The target is an NAD-dependent epimerase/dehydratase domain-containing protein from Bacteroidales, possibly a single domain of it. The site is a stretch of β-strand with backbone available for hydrogen bonding, together with the loops and helices beside it.

Target sequence: MKSKILLTGATGYIGYNIAKQLLQTGYSLRFFVRNPKDCILGMNAEIITGDIRCYSDVENAVSGCDYVIHAAGLFTFDELRKEEIYDVNVNGTKNICEAVKKCNIKRLVYGK

The binder is a 125-residue nanobody, which starts as: QVQLQESGGGTVQPGGSLKLSCSAAPEIYLRYSLFGWFRQAPGQEREFVAGIIRTGGKTYYADSVKGRFTISRDNAMNAVYLQMNSVKAEDTAVYYCAASNVITSKGPPEYYPYWGQGTQVTVSS

Computed backbone of the complex, before any changes:
Amino acid sequence: MKSKILLTGATGYIGYNIAKQLLQTGYSLRFFVRNPKDCILGMNAEIITGDIRCYSDVENAVSGCDYVIHAAGLFTFDELRKEEIYDVNVNGTKNICEAVKKCNIKRLVYGK
Amino acid sequence: QVQLQESGGGTVQPGGSLKLSCSAAPEIYLRYSLFGWFRQAPGQEREFVAGIIRTGGKTYYADSVKGRFTISRDNAMNAVYLQMNSVKAEDTAVYYCAASNVITSKGPPEYYPYWGQGTQVTVSS
């Protein structure tokens, strides 16, 4: 297995379960996370940290990969975080989509 | 201009102790997740010494320093430290602070895009 998969959101609820399943596949793995947590630090994957709202961080993470699984998101009903929720979920996804186009990614899997 | 700055280097006797500091500009400290100490003796390649994840504080050590050196950080001061105990002549080198967003337990230098200027440590009797 020579293809490289980028997974965003590997420390999130859905993303962590995807990460565990990907470790069984033999693909080369890269995880892009905001804050690395102990749960992923021992996994056989390249871990890159950054802010999905920052395009340069996203482009750096996507570059050199073949496939992207986008599982990052912020899910809360806290009104004080309304602008942060929008910025992560919408503008972060825009950055992923733009980087996927620029870096000639073969396939983007988008999951909420 | 200089956004990672090492200090605390100097001459120390074998078996002695020395503490190195790496001061980071706030935006650099917050931008990077992994801070590391590397060292380079004359004619040698830079080698990994220790690393710490800014959030959570997980640490990594080269086998040659494990048990003798301790890496730590102070998030309020945007600083990373290397406590060097029981130093040996082989610890003589220029010590560099470096920062990265690629998490690695013994990262080669190419995983660290951002470096300080270095501080000399000389272990001499």

Residues are numbered sequentially along each chain, with no antibody numbering scheme. All structures and binding outcomes here are computed predictions, not measurements.

In the starting model, the binder's CDR3 lies along the strand, with N101 and I103 making main-chain hydrogen bonds to target T49 and I47, respectively. From CDR1, S33 also hydrogen-bonds to T49, and R31 forms a salt bridge with target D57. From CDR2, I53 and K58 rest against target L41. Each mutant is built on the current lead, the best design so far, and compared with it.

Mutant R31K with N101I, modelled against the target, shows a large loss in predicted affinity. It has no reliable docked position, so we can only reason from the old contacts. Isoleucine cannot make the side-chain hydrogen bond that N101 offers target T49, and lysine keeps the charge of R31 without the forked guanidinium that suits target D57. Either difference could matter.

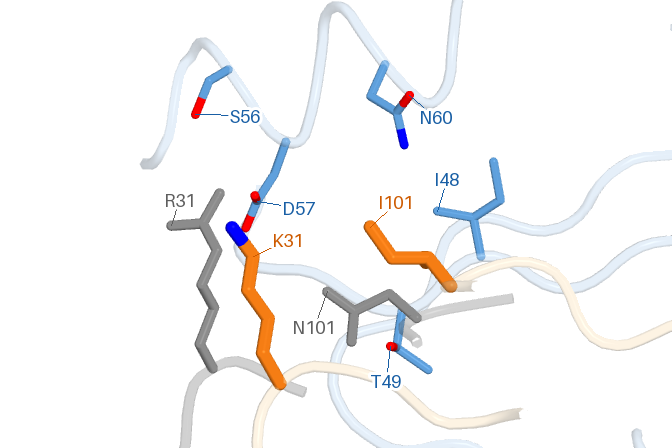
N101I and R31K near target I48, T49, S56, D57 and N60, with old side chains in gray, new ones in orange and target residues in blue. The close-ups each come from a single predicted structure, whose polar contacts are dashed; the discussion ignores those that don't recur across predictions.

The I53L and Y60P edits seem to hurt predicted binding badly. In the current lead, I53 sits against target L41 and Y60 just grazes it, whereas the mutant cannot be placed with confidence. Leucine branches differently from isoleucine, and proline removes a backbone NH, so the cause may be a poorer fit or a distorted CDR2.

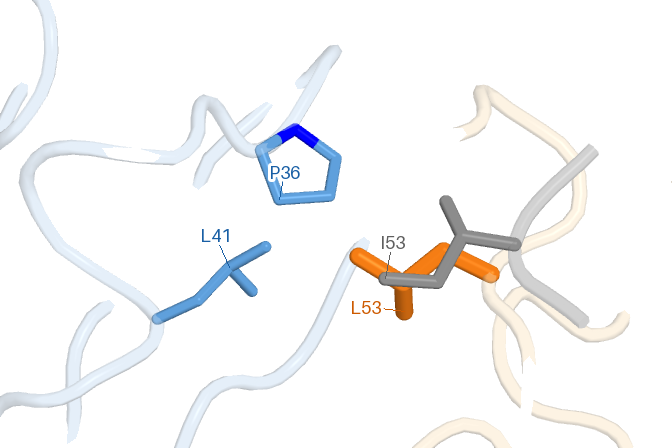
I53L beside target P36 and L41.

The predicted affinity conferred by K58N with Y60L trails that of the current lead. Both positions face target L41, Y60 only marginally, and no convincing complex forms after the edits. Lysine's long hydrocarbon stem can cover a leucine, which the short, polar asparagine probably does less well, although Y60L may share the blame.

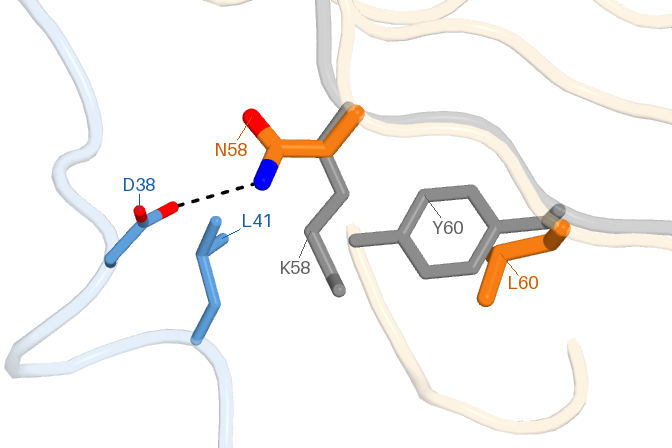
K58N and Y60L with target D38 and L41.

Mutant T55V with Y60L comes out with a loss in computed affinity. Binder T55 only brushes target N35 and P36, and valine swaps its hydroxyl for a methyl. Neither that light contact nor the one between Y60 and target L41 explains why the docking becomes uncertain.

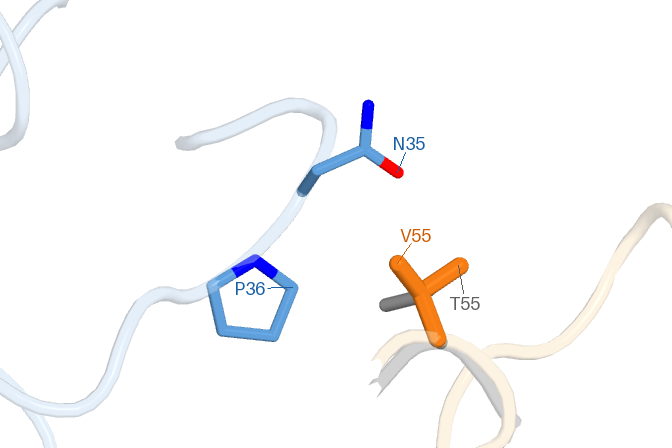
T55V next to target N35 and P36.

The Y60P and I103F pair appears to hurt in the model, leaving the binding mode unresolved. Before the edits, I103 nestles against target I47 and T49 while its backbone pairs with I47. A phenyl ring may be too bulky to allow that pairing, but the proline near target L41 prevents a clean reading.

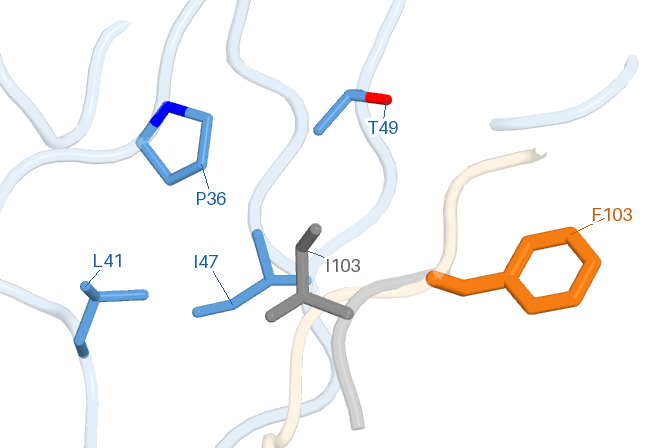
I103F among target P36, L41, I47 and T49.

The affinity expected from I103D falls below that of the current lead. This single edit is enough to cost the nanobody a well-defined placement. Aspartate puts a charge where isoleucine covered target I47 and T49, and it is a poorer strand former, so I infer that the position prefers a nonpolar, β-branched residue.

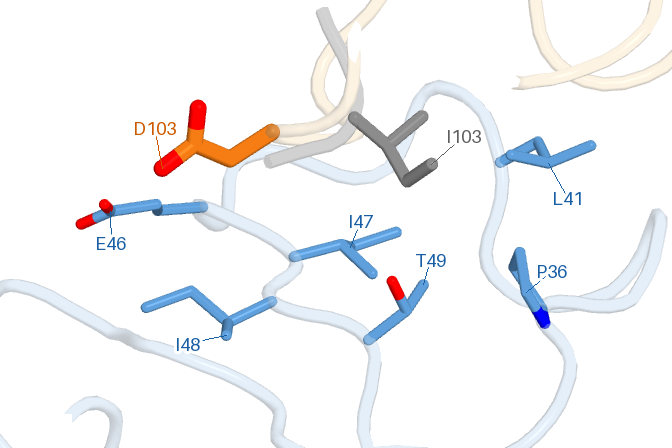
I103D with target P36, L41, E46, I47, I48 and T49.

Mutant V102W with P113D shows essentially no change in predicted affinity. In CDR3, valine only skims target E46, I47 and I48, while tryptophan lies against R30, E46 and I48. Position 113 makes no lasting contact as either residue. The added packing may be worth little, or P113D may offset it. The pair is not carried forward.

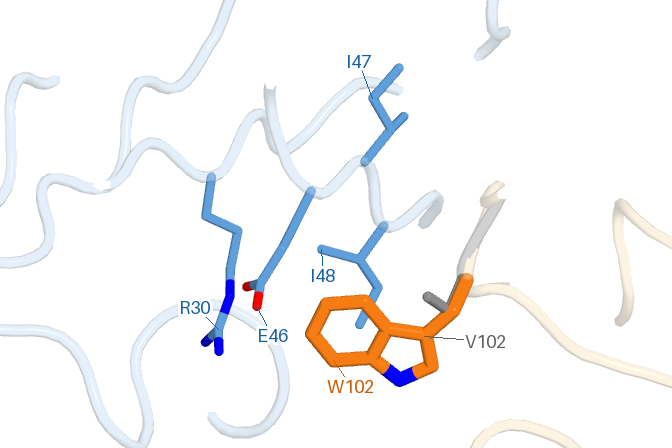
V102W with target R30, E46, I47 and I48.

The N101G and I103E edits look very damaging to modelled binding, and no trustworthy complex emerges. Both fall on residues that pair with the target strand. Glycine removes the side chain that bonds to target T49 and probably loosens the loop, while glutamate brings a charge to the nonpolar contact with target I47.

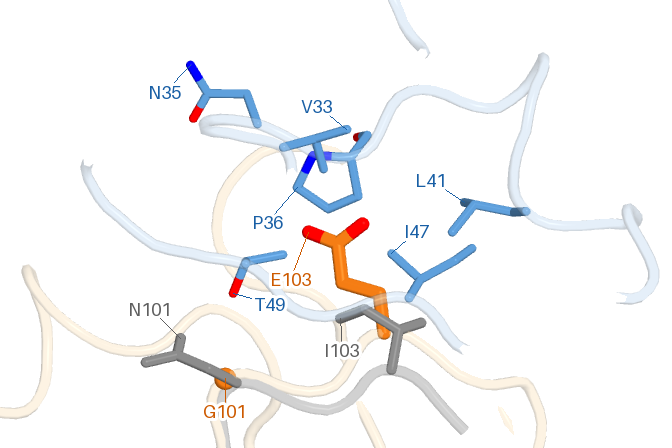
I103E and N101G laid onto the earlier design's pose, with target V33, N35, P36, L41, I47 and T49.

The computed affinity of K58G with V102P lies far below that of the current lead, again without a dependable docking. Glycine strips away the side chain lying on target L41. V102 touches the strand only lightly, but it sits between the paired residues N101 and I103, where a proline could well disturb the backbone geometry.

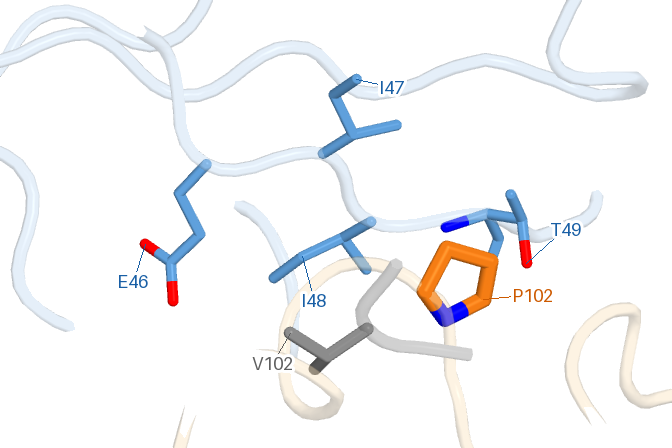
V102P laid onto the earlier design's pose, with target E46, I47, I48 and T49.

Mutant G56L, set against the target, gives a gain in predicted affinity. This CDR2 glycine has no consistent contact, whereas leucine reaches target K37. The likely benefit is nonpolar packing against the lysine's hydrocarbon stem, added without giving up an existing side chain. G56L is kept, and this mutant becomes the current lead.

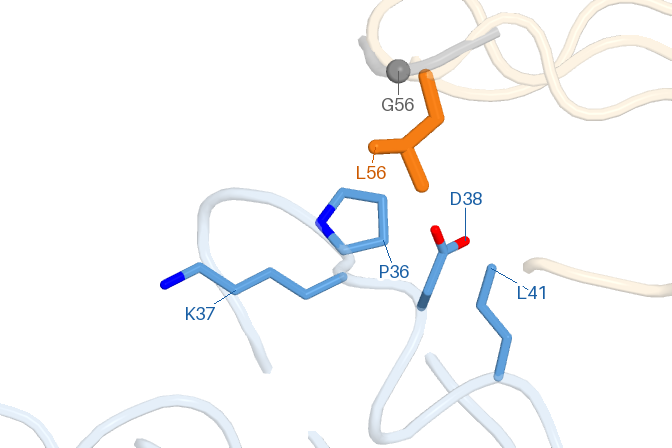
G56L near target P36, K37, D38 and L41.

The T55Q and L56Y edits seem to weaken predicted binding. Glutamine settles on target P36, which threonine scarcely reaches, and tyrosine spreads over target N35, P36 and K37, where leucine meets K37. The contacts broaden, so they do not explain the loss, though burying polar groups without good partners is one possibility. T55 and L56 stay.

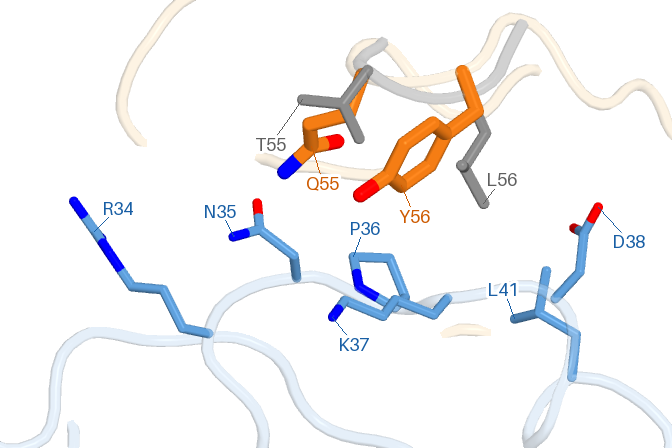
L56Y and T55Q with target R34, N35, P36, K37, D38 and L41.

The modelled affinity conferred by N101S falls short of the current lead's. Serine preserves the backbone hydrogen bonding to target T49, but the asparagine's side-chain hydrogen bond and packing both disappear. Since this is a lone edit, it suggests that the amide side chain contributes beyond the main-chain pairing.

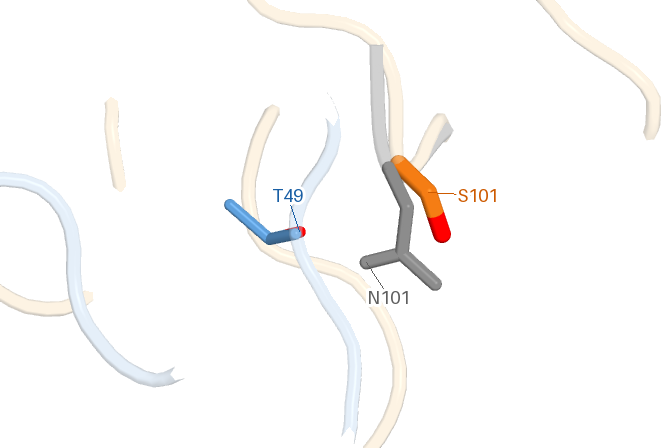
N101S beside target T49.

Mutant S33Y with N101K registers a loss in predicted affinity. The nanobody shifts, and Y33 loses the hold that serine had on target T49. K101 keeps the main-chain pairing with T49 but trades its other contacts there for packing against target I48 and a salt bridge to D57. Elsewhere, binder Y32 picks up T49 and V102 meets target E46, while K58 leaves target L41. The new contacts apparently do not repay the loss of the original fit.

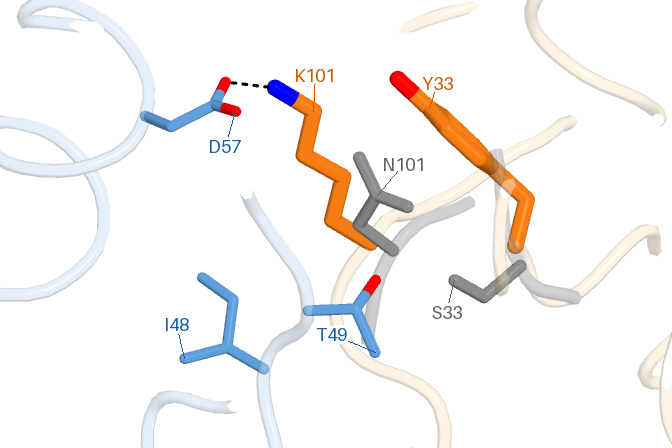
N101K and S33Y with target I48, T49 and D57.

The R31N and Y60M edits appear to hurt severely in the prediction, which finds no secure placement. Asparagine is short and neutral, so it cannot reproduce the salt bridge from R31 to target D57. That is a plausible cause, but methionine also replaces the ring at the edge of target L41, and the effects cannot be separated.

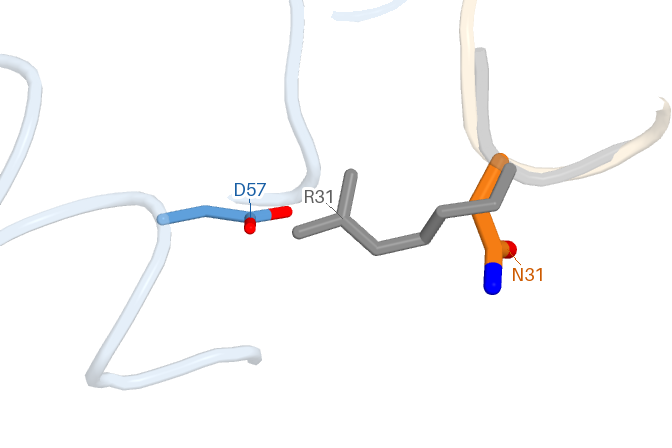
R31N with target D57.

The affinity predicted for I53V with Y111W is lower than that of the current lead, and the docking is doubtful. Valine is a carbon short of the isoleucine that leans on target L41, and may leave a gap. In CDR3, tryptophan adds bulk and removes a hydroxyl where Y111 just reaches target E46, which could also contribute.

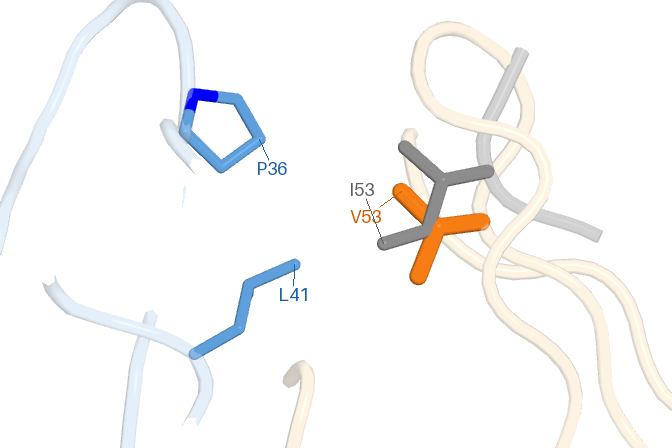
I53V beside target P36 and L41.

Mutant V102W with T104S shows a gain in computed affinity. Tryptophan again replaces valine's glancing contact with packing across target R30, E46 and I48, whose long side chains offer a broad ring plenty of surface. Where T104 had no stable contact, serine fits against target E46 and I47 and hydrogen-bonds to the I47 backbone. V102W brought no gain alongside P113D, but neither of the present edits is tested alone, so the credit goes to the pair. Both join G56L in the current lead.

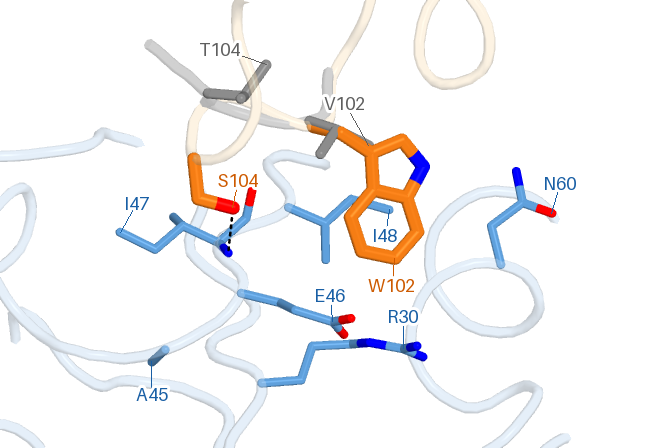
V102W and T104S with target R30, A45, E46, I47, I48 and N60.

The K106P and P108S edits seem to help predicted binding. Neither CDR3 position holds a contact with the target before or after, so the interface offers no direct explanation. Moving the proline may favor a loop shape that presents the preceding residues well, but that is conjecture. Both edits are carried forward.

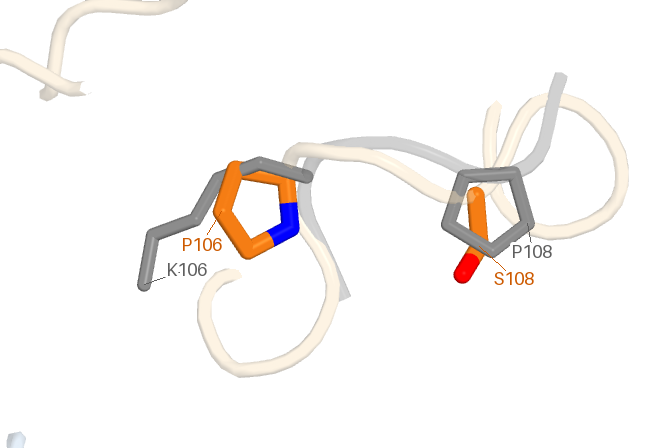
K106P and P108S, with no target residue close enough to be drawn.

The best design overall therefore carries G56L, V102W, T104S, K106P and P108S. It is predicted to bind far better than the starting nanobody, with moderate confidence in the modelled interface.

Final sequence: QVQLQESGGGTVQPGGSLKLSCSAAPEIYLRYSLFGWFRQAPGQEREFVAGIIRTLGKTYYADSVKGRFTISRDNAMNAVYLQMNSVKAEDTAVYYCAASNWISSPGSPEYYPYWGQGTQVTVSS

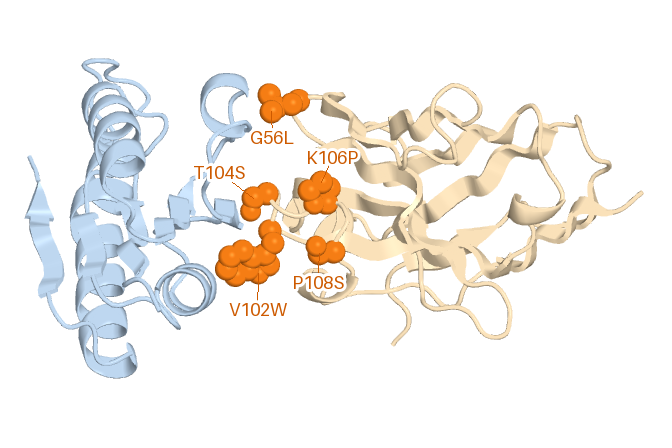
The whole final complex, with the target in pale blue, the binder in pale orange and side chains that differ from the start as orange spheres.

What the predictions favor against this target is a CDR3 paired with the strand at target I47 and T49. Binder position 101 does best as asparagine, whose side chain also bonds to T49, and 103 as isoleucine, which in the final model contacts target P36, L41, I47 and T49. A broad aromatic at 102 together with a small hydroxyl residue at 104 extends the interface over target R30, E46 and I48, and binder Y111 ends up hydrogen-bonded to E46.

Around that core, the favored design keeps a small polar S33 at target T49, R31 opposite target D57, and the aliphatic surfaces of I53 and K58 on target L41, though these are only ever edited in pairs. Leucine at binder 56 adds packing on target P36 and K37, and proline at 106 with serine at 108 is favored without touching the target.

The predictions argue against shortening N101 or putting an acid at 103. More tentatively, they disfavor proline at 60 or 102, other replacements of Y60, and bulky polar residues at 33, 55 and 56. Extra contacts alone do not ensure better predicted binding, and the ones that accompany gains here leave the original hold on target T49, L41 and D57 intact.